A single phenylalanine stands out in this site. It is the only one among the target residues in reach of the binder, an exposed aromatic face on a helix that otherwise offers small residues, aliphatic side chains and several arginines. The target is an IS110 family transposase from Burkholderia, and the sequence shown may be one domain of it. The binder is a minibinder of 76 residues. Everything below, structures and binding effects alike, was computed; nothing was measured.

Target sequence: MVSRGRNHKSIASHEVRLLLGARSQLISMRTSLYNQIRGVLKTFGVVLPPGTRSTFERLVEECTPSTSLIRGVIGILLDSWRHIDGQVRETDRALQRIARASDVCRRLMTVPGVGVTTAVAFAAAVDNPERLRRVGDIGPYLGLTPKKYQSGEVDHNGGISKTGCRLTRHMLFEAASALILRHKRDCALRHWAQSLIPRIGLRKALVATARKLATLLLSMWRRGKEFNPG

Starting binder sequence: MDEDESESEESRILLEFFKAMAKLFKESGILSDEEYSEMIELGEEFFSGSSEDEDDFFDFFGDYFDKFLKILDDYL

A model of the two together, with the target as the first chain:
Amino acid sequence: MVSRGRNHKSIASHEVRLLLGARSQLISMRTSLYNQIRGVLKTFGVVLPPGTRSTFERLVEECTPSTSLIRGVIGILLDSWRHIDGQVRETDRALQRIARASDVCRRLMTVPGVGVTTAVAFAAAVDNPERLRRVGDIGPYLGLTPKKYQSGEVDHNGGISKTGCRLTRHMLFEAASALILRHKRDCALRHWAQSLIPRIGLRKALVATARKLATLLLSMWRRGKEFNPG
Amino acid sequence: MDEDESESEESRILLEFFKAMAKLFKESGILSDEEYSEMIELGEEFFSGSSEDEDDFFDFFGDYFDKFLKILDDYL
């Protein structure tokens, strides 16, 4: 890859966005297969409970009728599901390698709820931390501000595709959910996010938390700082 | 009071947040009433400590969350 000064980072960010897009497509296909298997079983009166990936295959095998046709159909779909799940895991390994090679991503991942995929997606979407005049512009830039509160004509996409913007927004929502539900470390950010839920409801709390995370991540990137749980 | 009671209280609070999320999925049309009930039972097992594979549970929950993300985009 030929470097053009600042554009070398821009080319690398494009390649990362392509990897994230492929991962998103594979996840969508995996979900479709999961739903199709459940739908086929339902036509035979079998309703599978929502299960984890480790339990899904067992439940399908245990609950599938013995007829040769239906067993064959489920087998084909399950084999496809398994293969695609393996491909998702391969993209996760590639993202991990990217994150380990990036000081920026390592710093971003110090935020509770922000893992490899969120950090890599955010970095690739922004590409240049000085792209926005103010850190507060990141919300509108990523489409995290409700349309009725957006002012004037603002270039919300500033050199990022609508697909790349959506992927990053979705990773930030995932990070917000993980902050609230999964991580056990006490911090002011987590308490703040949890305190919103009884006041404004879970949906609005997730959007507000994702917006806060985006602002925090951009600020940390510009300053070269790690998360202060403070 | 000791660490066991503190962890039990945190697990109860986290289960409440999980239930709120599952309810939102049902209200959004992602889960049927039956699927919602079974999701609640799965969450109660996980947050009570009966299931030990946290990553597997949250990865599965994440697949449902992907469907919800499309609905959440409409809010924006």

That phenylalanine is Phe173 of the target. In the starting model, the binder's Phe65, Leu69, Leu72 and Leu76 gathered around it. Further along, the binder's first helix lay against the target's Leu181 and Leu202, while acidic residues on its third helix faced the target's Arg30, Arg53, Arg169 and Arg182. The starting design was the first incumbent.

## Candidate 1: positions 62 and 76

In the variant with Gly62 to Phe and Leu76 to Val, recognition of the target was predicted to be better than in the incumbent, and both mutations were carried forward. Gly62, on the third helix, had made no lasting contact; Phe62 settled against the target's Glu174, Ser177 and Ala178. At the C-terminus, Leu76 had rested on Phe173 and Val207, whereas Val76 met Gly143, Leu144 and Thr145. The added aromatic surface at 62 may have helped, but the two changes were not separated.

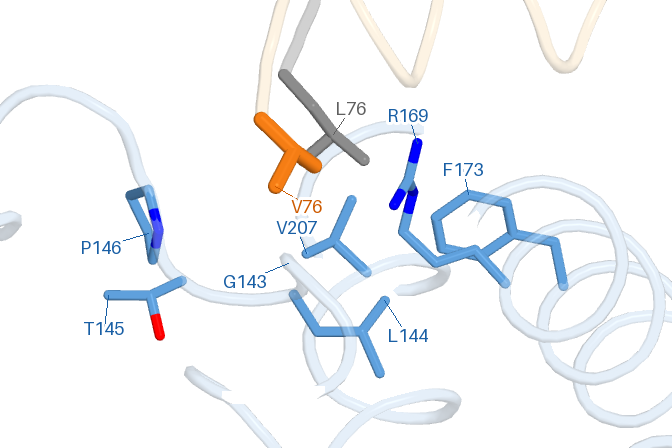
Binder residue 76 is shown as the old Leu (gray) and the new Val (orange), with target residues including Leu144, Thr145, Phe173 and Val207 in blue. Only one of the repeated predictions is pictured each time, with dashes for its possible hydrogen bonds; the discussion ignores those that don't recur across predictions.

## Candidate 2: positions 34, 56, 70 and 76

Binding after Glu34 to Ser, Asp56 to Pro, Lys70 to Ala and Val76 to Thr was predicted to be far weaker, and the incumbent stood. The model found no reliable placement for this variant, so its new contacts cannot be read. In the incumbent, Glu34 paired with the target's Lys42, Asp56 hydrogen-bonded to Thr52 and Ser54, and Val76 lay on the 143–145 loop; Lys70 touched nothing consistently. Proline fits poorly inside a helix, which makes position 56 a suspect, though not a proven one.

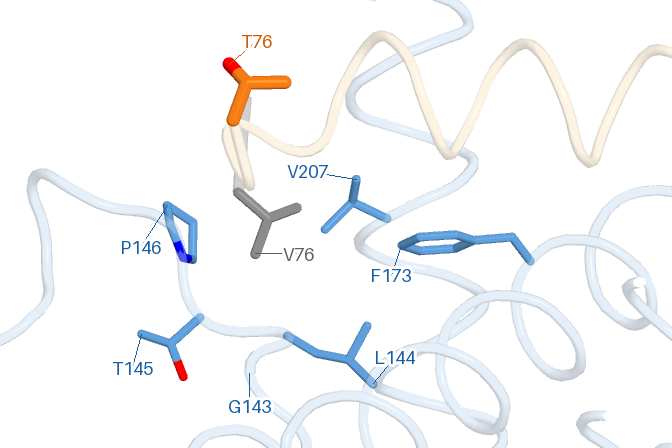
Binder Val76 to Thr is shown near the target's Leu144, Thr145, Phe173 and Val207, with the variant laid onto the earlier design's pose.

## Candidate 3: positions 23 and 38

Where Lys23 to Glu and Glu38 to Asn were made, this binder's predicted affinity climbed above the incumbent's, and both mutations were kept. Residue 23, on the first helix, touched the target neither before nor after. On the second helix, Glu38 had formed a salt bridge with the target's Arg38 and leaned on Pro50; Asn38 kept only the proline. The contacts do not explain the gain, since a charge pair was given up.

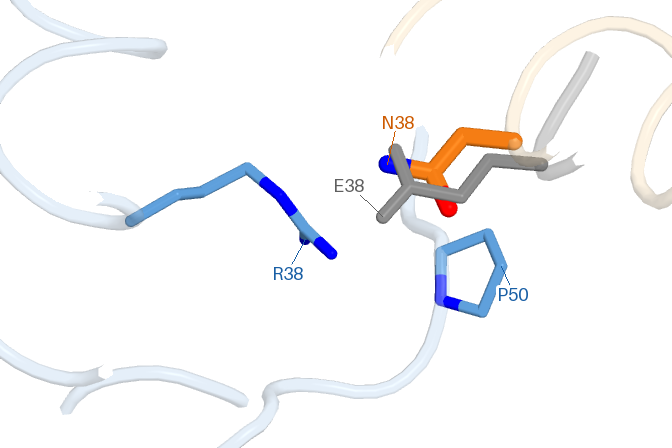
Binder Glu38 to Asn is shown beside the target's Arg38 and Pro50.

## Candidate 4: positions 14 and 35

Flagging Leu14 to Met with Glu35 to Phe — by prediction, probably far looser than the incumbent, which was retained. Met14 still covered the target's Leu181 and added His183. Glu35 had hydrogen-bonded to the target's Asn35; Phe35 turned to Tyr34 instead. Replacing a charged side chain with a greasy one beside a polar asparagine may have been costly, but the pair was tested only together.

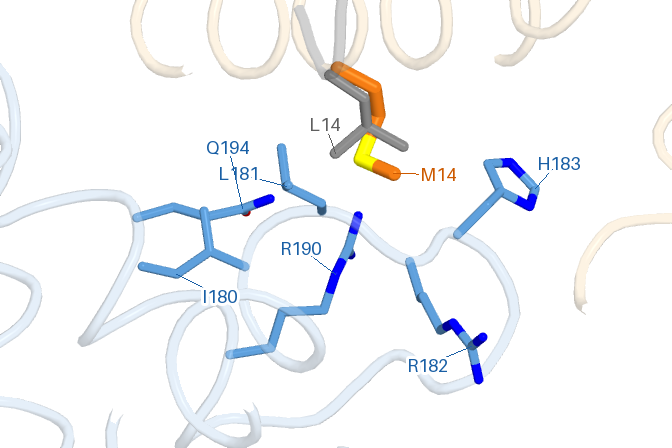
Binder Leu14 to Met is shown near the target's Leu181, His183 and Arg190.

## Candidate 5: position 56

In the Asp56 to Thr variant, recognition of the target was predicted to be far poorer, so the incumbent stayed. This mutation stood alone. Asp56, on the third helix, had hydrogen-bonded to the target's Thr52 and Ser54, including the backbone of Ser54. Thr56 kept only a packing contact with Thr52, and the neighboring salt bridge from binder Asp55 to target Arg182 also disappeared. The likely reason is that threonine has no carboxylate with which to hold several polar partners at once.

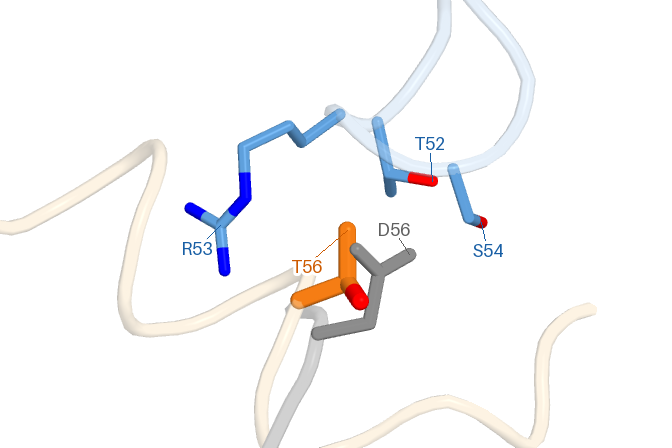
Binder Asp56 to Thr is shown with the target's Thr52, Arg53 and Ser54.

## Candidate 6: positions 62 and 69

Binding after Phe62 to Met and Leu69 to Ile was predicted to be weaker, and the incumbent was unchanged. Met62 made only glancing contact with Glu174, Ser177 and Ala178, where Phe62 had been firmly seated. Leu69 had covered the target's Arg166 and Phe173; Ile69 exchanged the arginine for His170. Loss of the aromatic ring at 62 is a plausible cause, though the change at 69 may have contributed.

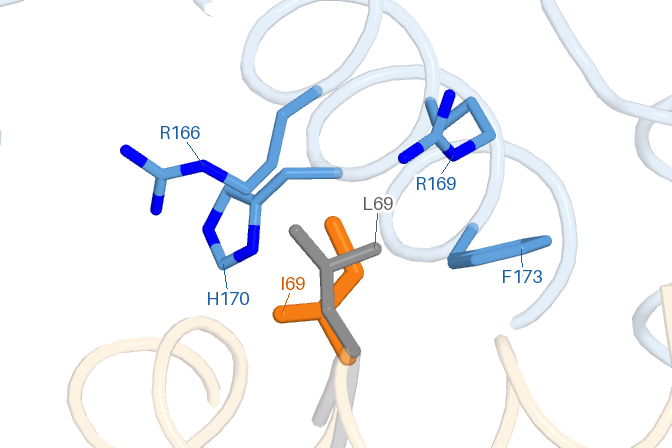
Binder Leu69 to Ile is shown near the target's Arg166, His170 and Phe173.

## Candidate 7: positions 38 and 65

Where Asn38 to Asp and Phe65 to His were made, this binder's predicted affinity slipped far below the incumbent's, and neither mutation was kept. Asp38 lost the contact with the target's Pro50. Phe65 had sat against Phe173, Glu174 and Ser177; His65 kept only Glu174, with a new hydrogen bond. The whole binder also shifted on the target. A more polar ring probably suits the neighborhood of Phe173 less well, but the shift and the second mutation blur the reading.

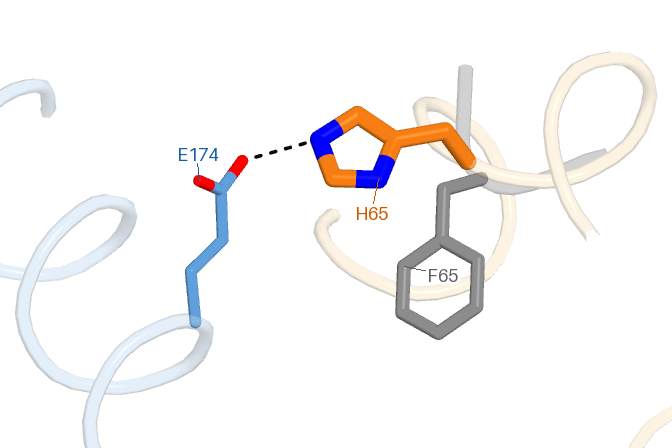
Binder Phe65 to His is shown beside the target's Glu174, with the old binder laid onto the new pose.

## Candidate 8: positions 14, 17, 38 and 68

Flagging Leu14 to Glu, Phe17 to Tyr, Asn38 to Glu and Phe68 to Tyr — by prediction, probably far looser than the incumbent, which stood. Tyr17 kept all of Phe17's partners: the target's Ile180, Gln194 and Ile197. Glu14 exchanged Leu181 for a salt bridge with Arg190, Glu38 exchanged Pro50 for one with Arg38, and Tyr68 exchanged Leu206 for a hydrogen bond to Arg203. New charge pairs evidently did not make up the difference; losing nonpolar cover over Leu181 may be part of it.

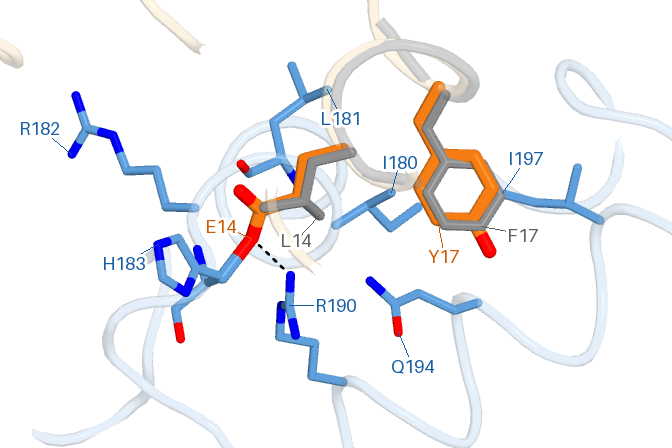
Binder Leu14 to Glu and Phe17 to Tyr are shown near the target's Ile180, Leu181, Arg190 and Gln194.

## Candidate 9: positions 20, 58, 60 and 61

In the variant with Ala20 to Met, Phe58 to Tyr, Phe60 to Leu and Phe61 to Gln, recognition of the target was predicted to be far poorer, and the incumbent remained. No dependable placement emerged. Before the change, Phe58 had covered the target's Leu181 and Arg182, and Phe60 had covered Tyr34 and Thr52, while Ala20 and Phe61 only grazed Leu202 and Leu181. Three aromatic positions were altered at once, so the fault cannot be assigned.

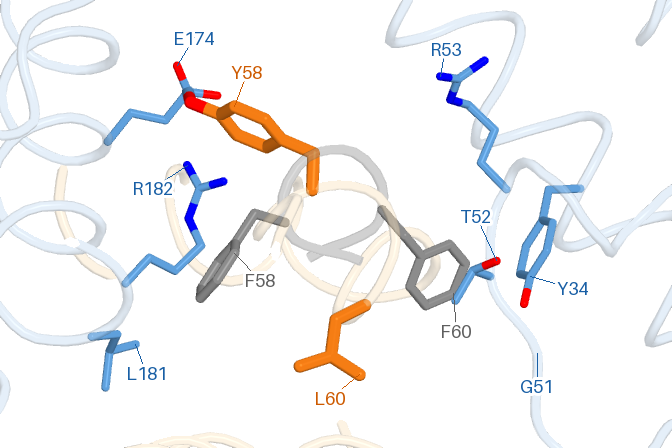
Binder Phe58 to Tyr and Phe60 to Leu are shown near the target's Tyr34, Thr52, Leu181 and Arg182.

## Candidate 10: position 69

Binding after Leu69 to Ala was predicted to be stronger than the incumbent's, and this lone mutation was carried forward. Leu69 had covered the target's Arg166 and Phe173; Ala69 touched His170 instead. Around it, binder Leu72 reached the target's Leu206, and Asp73 gained a hydrogen bond to His170. The smaller side chain may have let these neighbors settle closer, more than repaying the surface it gave up.

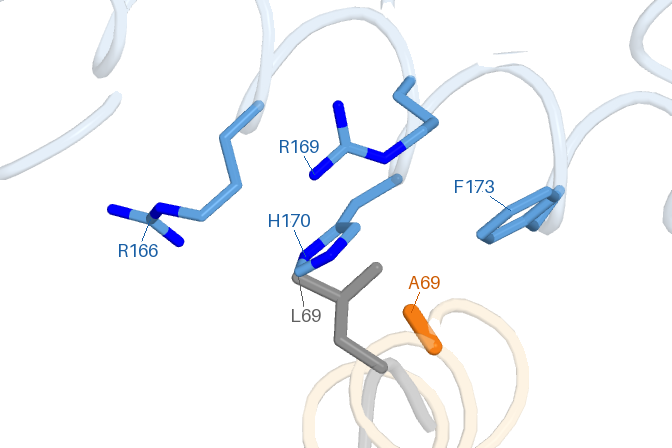
Binder Leu69 to Ala is shown near the target's Arg166, Arg169, His170 and Phe173.

## Candidate 11: positions 17, 41, 60 and 63

Where Phe17 to Leu, Glu41 to Asp, Phe60 to Tyr and Asp63 to Gln were made, this binder's predicted affinity was about the same, and the incumbent was retained. Leu17 kept Gln194 but lost Ile180 and Ile197; Asp41 nearly let go of Pro50; Tyr60 kept Thr52 but not Tyr34. Gln63 left Ile27 and Arg30 for a hydrogen bond to Thr31. Binder Asp59 then paired with Arg30, so that positive charge was still answered, which may help account for the balance.

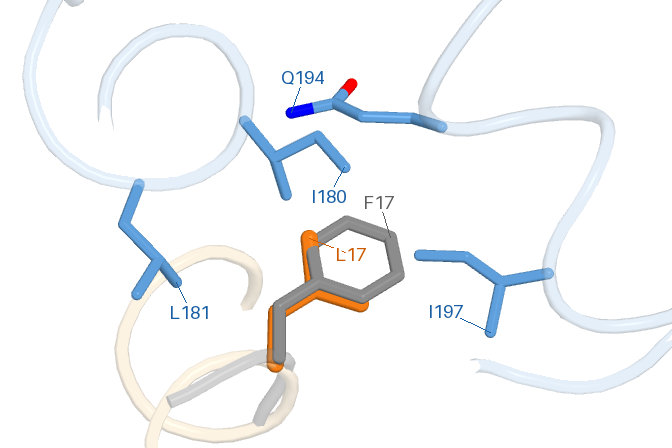
Binder Phe17 to Leu is shown near the target's Ile180, Leu181, Gln194 and Ile197.

## Candidate 12: positions 24, 38, 72 and 76

Flagging Leu24 to Gln, Asn38 to Trp, Leu72 to Val and Val76 to Gly — by prediction, probably looser than the incumbent, which stood. Gln24 kept the target's Leu202 but lost Arg203. Trp38 kept Pro50 and added Tyr34. Val72 held Phe173 but lost Arg203 and Leu206, gaining Val207. Gly76 had no side chain to cover Leu144, Thr145 and Val207, leaving a backbone-to-backbone hydrogen bond with Lys147. Lost nonpolar surface is the likeliest common thread.

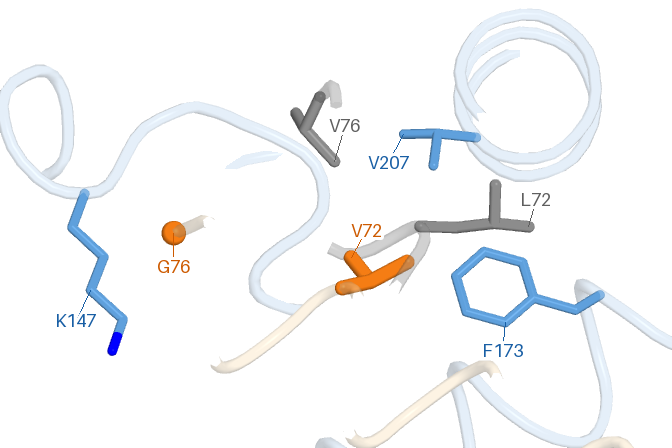
Binder Leu72 to Val and Val76 to Gly are shown near the target's Lys147, Phe173 and Val207, with the old binder laid onto the new pose.

## Candidate 13: positions 63 and 68

In the variant with Asp63 to His and Phe68 to Lys, recognition of the target was predicted to be far poorer, and the incumbent was kept. The model again gave no trustworthy placement. Asp63 had paired with the target's Arg30 and lain on Ile27, while Phe68 had rested on Leu206. Removing a negative charge facing an arginine, and putting a positive one where an aromatic ring met a leucine, are both plausible faults; neither was isolated.

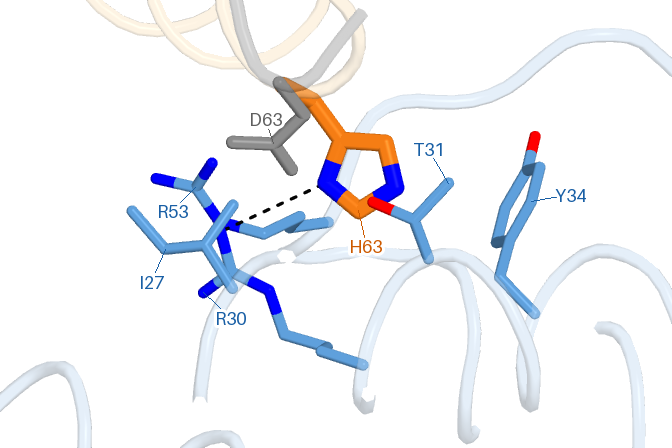
Binder Asp63 to His is shown near the target's Ile27, Arg30 and Thr31.

## Candidate 14: positions 58 and 63

Binding after Phe58 to Met and Asp63 to Gln was predicted to be about the same, so the incumbent stayed. Met58 held the same partners as Phe58, the target's Leu181 and Arg182. Gln63 again exchanged Ile27 and Arg30 for a hydrogen bond to Thr31, and binder Asp59 again paired with Arg30. Methionine is also large and nonpolar, which probably explains why it could stand in at 58.

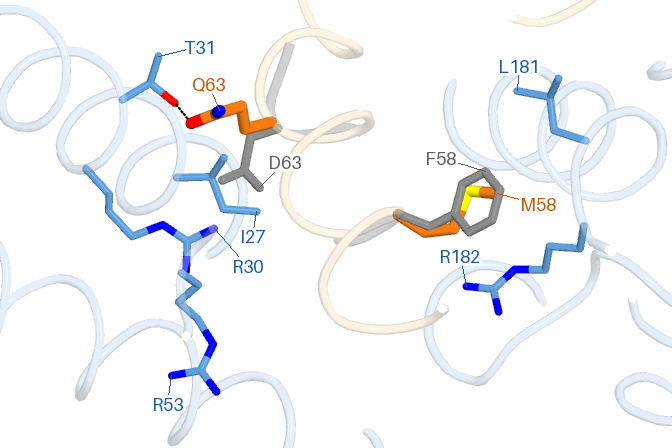
Binder Phe58 to Met and Asp63 to Gln are shown near the target's Arg30, Thr31, Leu181 and Arg182.

## Candidate 15: positions 24 and 54

Where Leu24 to Phe and Glu54 to Arg were made, this binder's predicted affinity slipped below the incumbent's, and neither mutation was kept. Phe24 stayed on the target's Arg203 but lost Leu202. Glu54 had lain against Arg182; Arg54 made no lasting contact. Two positive charges repel, a likely reason for the lost contact at 54, though the share of each mutation in the outcome is unknown.

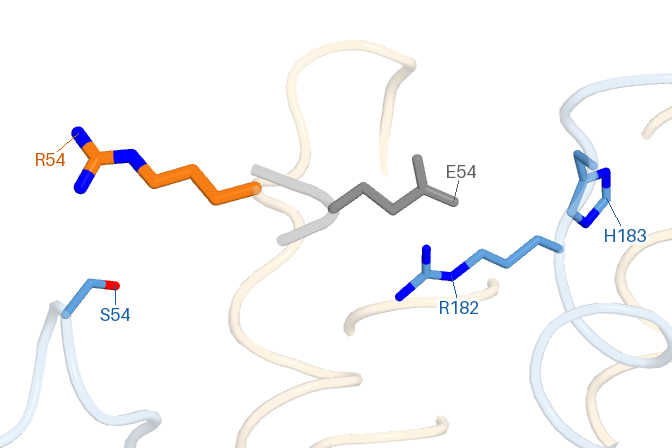
Binder Glu54 to Arg is shown near the target's Ser54, Arg182 and His183.

## Candidate 16: positions 14, 17, 28 and 66

Flagging Leu14 to Gln, Phe17 to Tyr, Ser28 to Glu and Asp66 to Gln — by prediction, probably tighter than the incumbent, and all four were carried forward. Gln14 stayed on the target's Leu181 and hydrogen-bonded to the backbone of Ile180 and Leu181. Tyr17 kept Phe17's partners. Glu28 formed a salt bridge with Arg203, and Gln66 hydrogen-bonded to Ser24, side chain and backbone. These added polar contacts plausibly account for the gain, but cannot be ranked against one another.

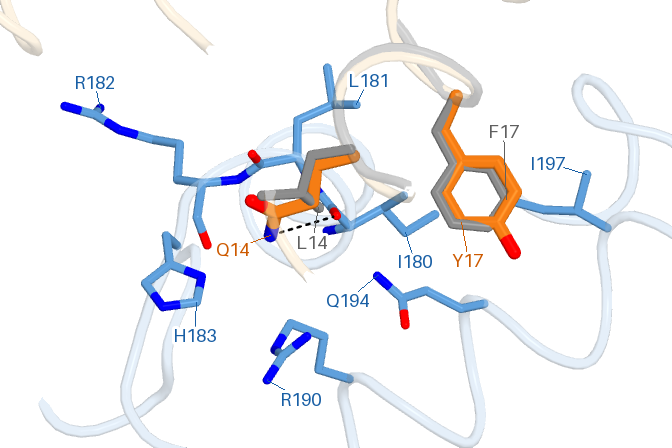
Binder Leu14 to Gln and Phe17 to Tyr are shown near the target's Ile180, Leu181, Arg190 and Gln194.

## Candidate 17: positions 24 and 68

In the variant with Leu24 to Asp and Phe68 to Tyr, recognition of the target was predicted to be essentially intact, with no advantage over the incumbent, which remained. Asp24 replaced Leu24's nonpolar contacts with Leu202 and Arg203 by a salt bridge to Arg203, while binder Glu27 lost its own bridge to that arginine. One acid probably took over from another. Tyr68, like Phe68, only brushed the target.

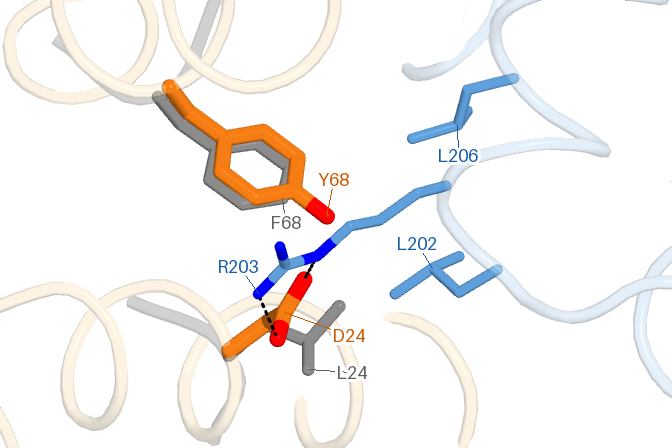
Binder Leu24 to Asp and Phe68 to Tyr are shown near the target's Leu202, Arg203 and Leu206.

## Candidate 18: position 21

Binding after Met21 to Ile was predicted to be about the same, and the incumbent was not replaced. Met21, on the first helix, had touched the target's Ser177, Leu181, Leu202 and Leu206; Ile21 kept the central pair, Leu181 and Leu202. Both side chains are nonpolar, which probably sufficed there.

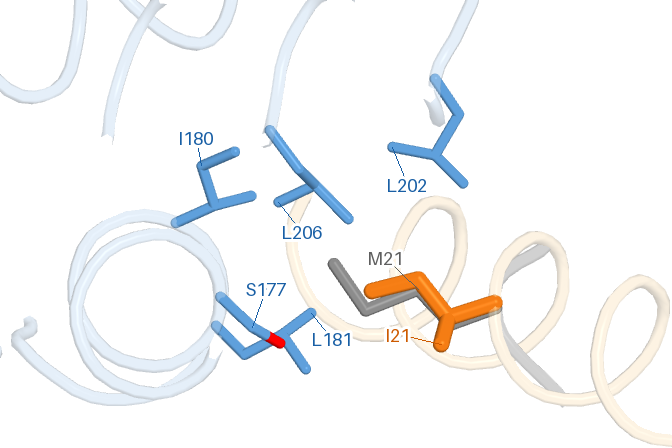
Binder Met21 to Ile is shown near the target's Ser177, Leu181, Leu202 and Leu206.

## The best design and what the site wants

The overall best was candidate 16, predicted to bind far better than the starting design.

Final binder sequence: MDEDESESEESRIQLEYFKAMAELFKEEGILSDEEYSNMIELGEEFFSGSSEDEDDFFDFFFDYFQKFAKILDDYV

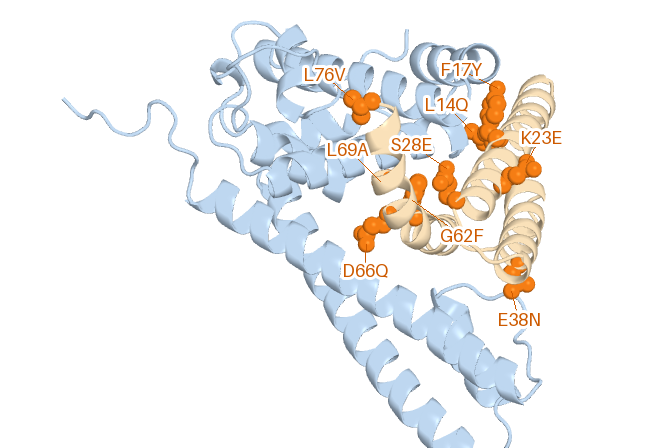
The whole final complex is shown with the target in pale blue, the binder in pale orange and the side chains that differ from the start as orange spheres.

The predictions favor a nonpolar core flanked by acids. On the first helix, position 17 suits a large aromatic residue, with tyrosine as good a fit as phenylalanine, and position 21 accepts methionine or isoleucine against Leu181 and Leu202. On the third helix, Phe58, Phe62 and Phe65 cover the target helix from Phe173 to Arg182; methionine seemed acceptable at 58 but less promising at 62. Position 69 favors small alanine, and valine at 76 looks better than threonine or glycine, though those two were tried only in company.

The clearest polar requirement is Asp56, facing Thr52 and Ser54: threonine alone cost a great deal. Acids also suit positions 27, 28, 54, 55 and 73, opposite arginines. Position 63 tolerated glutamine when Asp59 could answer Arg30, and position 24 tolerated leucine or aspartate. Glutamine at 14 and 66 came with a gain, without proof of its separate worth.

The predictions advise against putting positive charge near the arginines, proline at 56, or polar replacements for the aromatic residues around Phe173. They also caution that a new salt bridge need not repay lost nonpolar cover.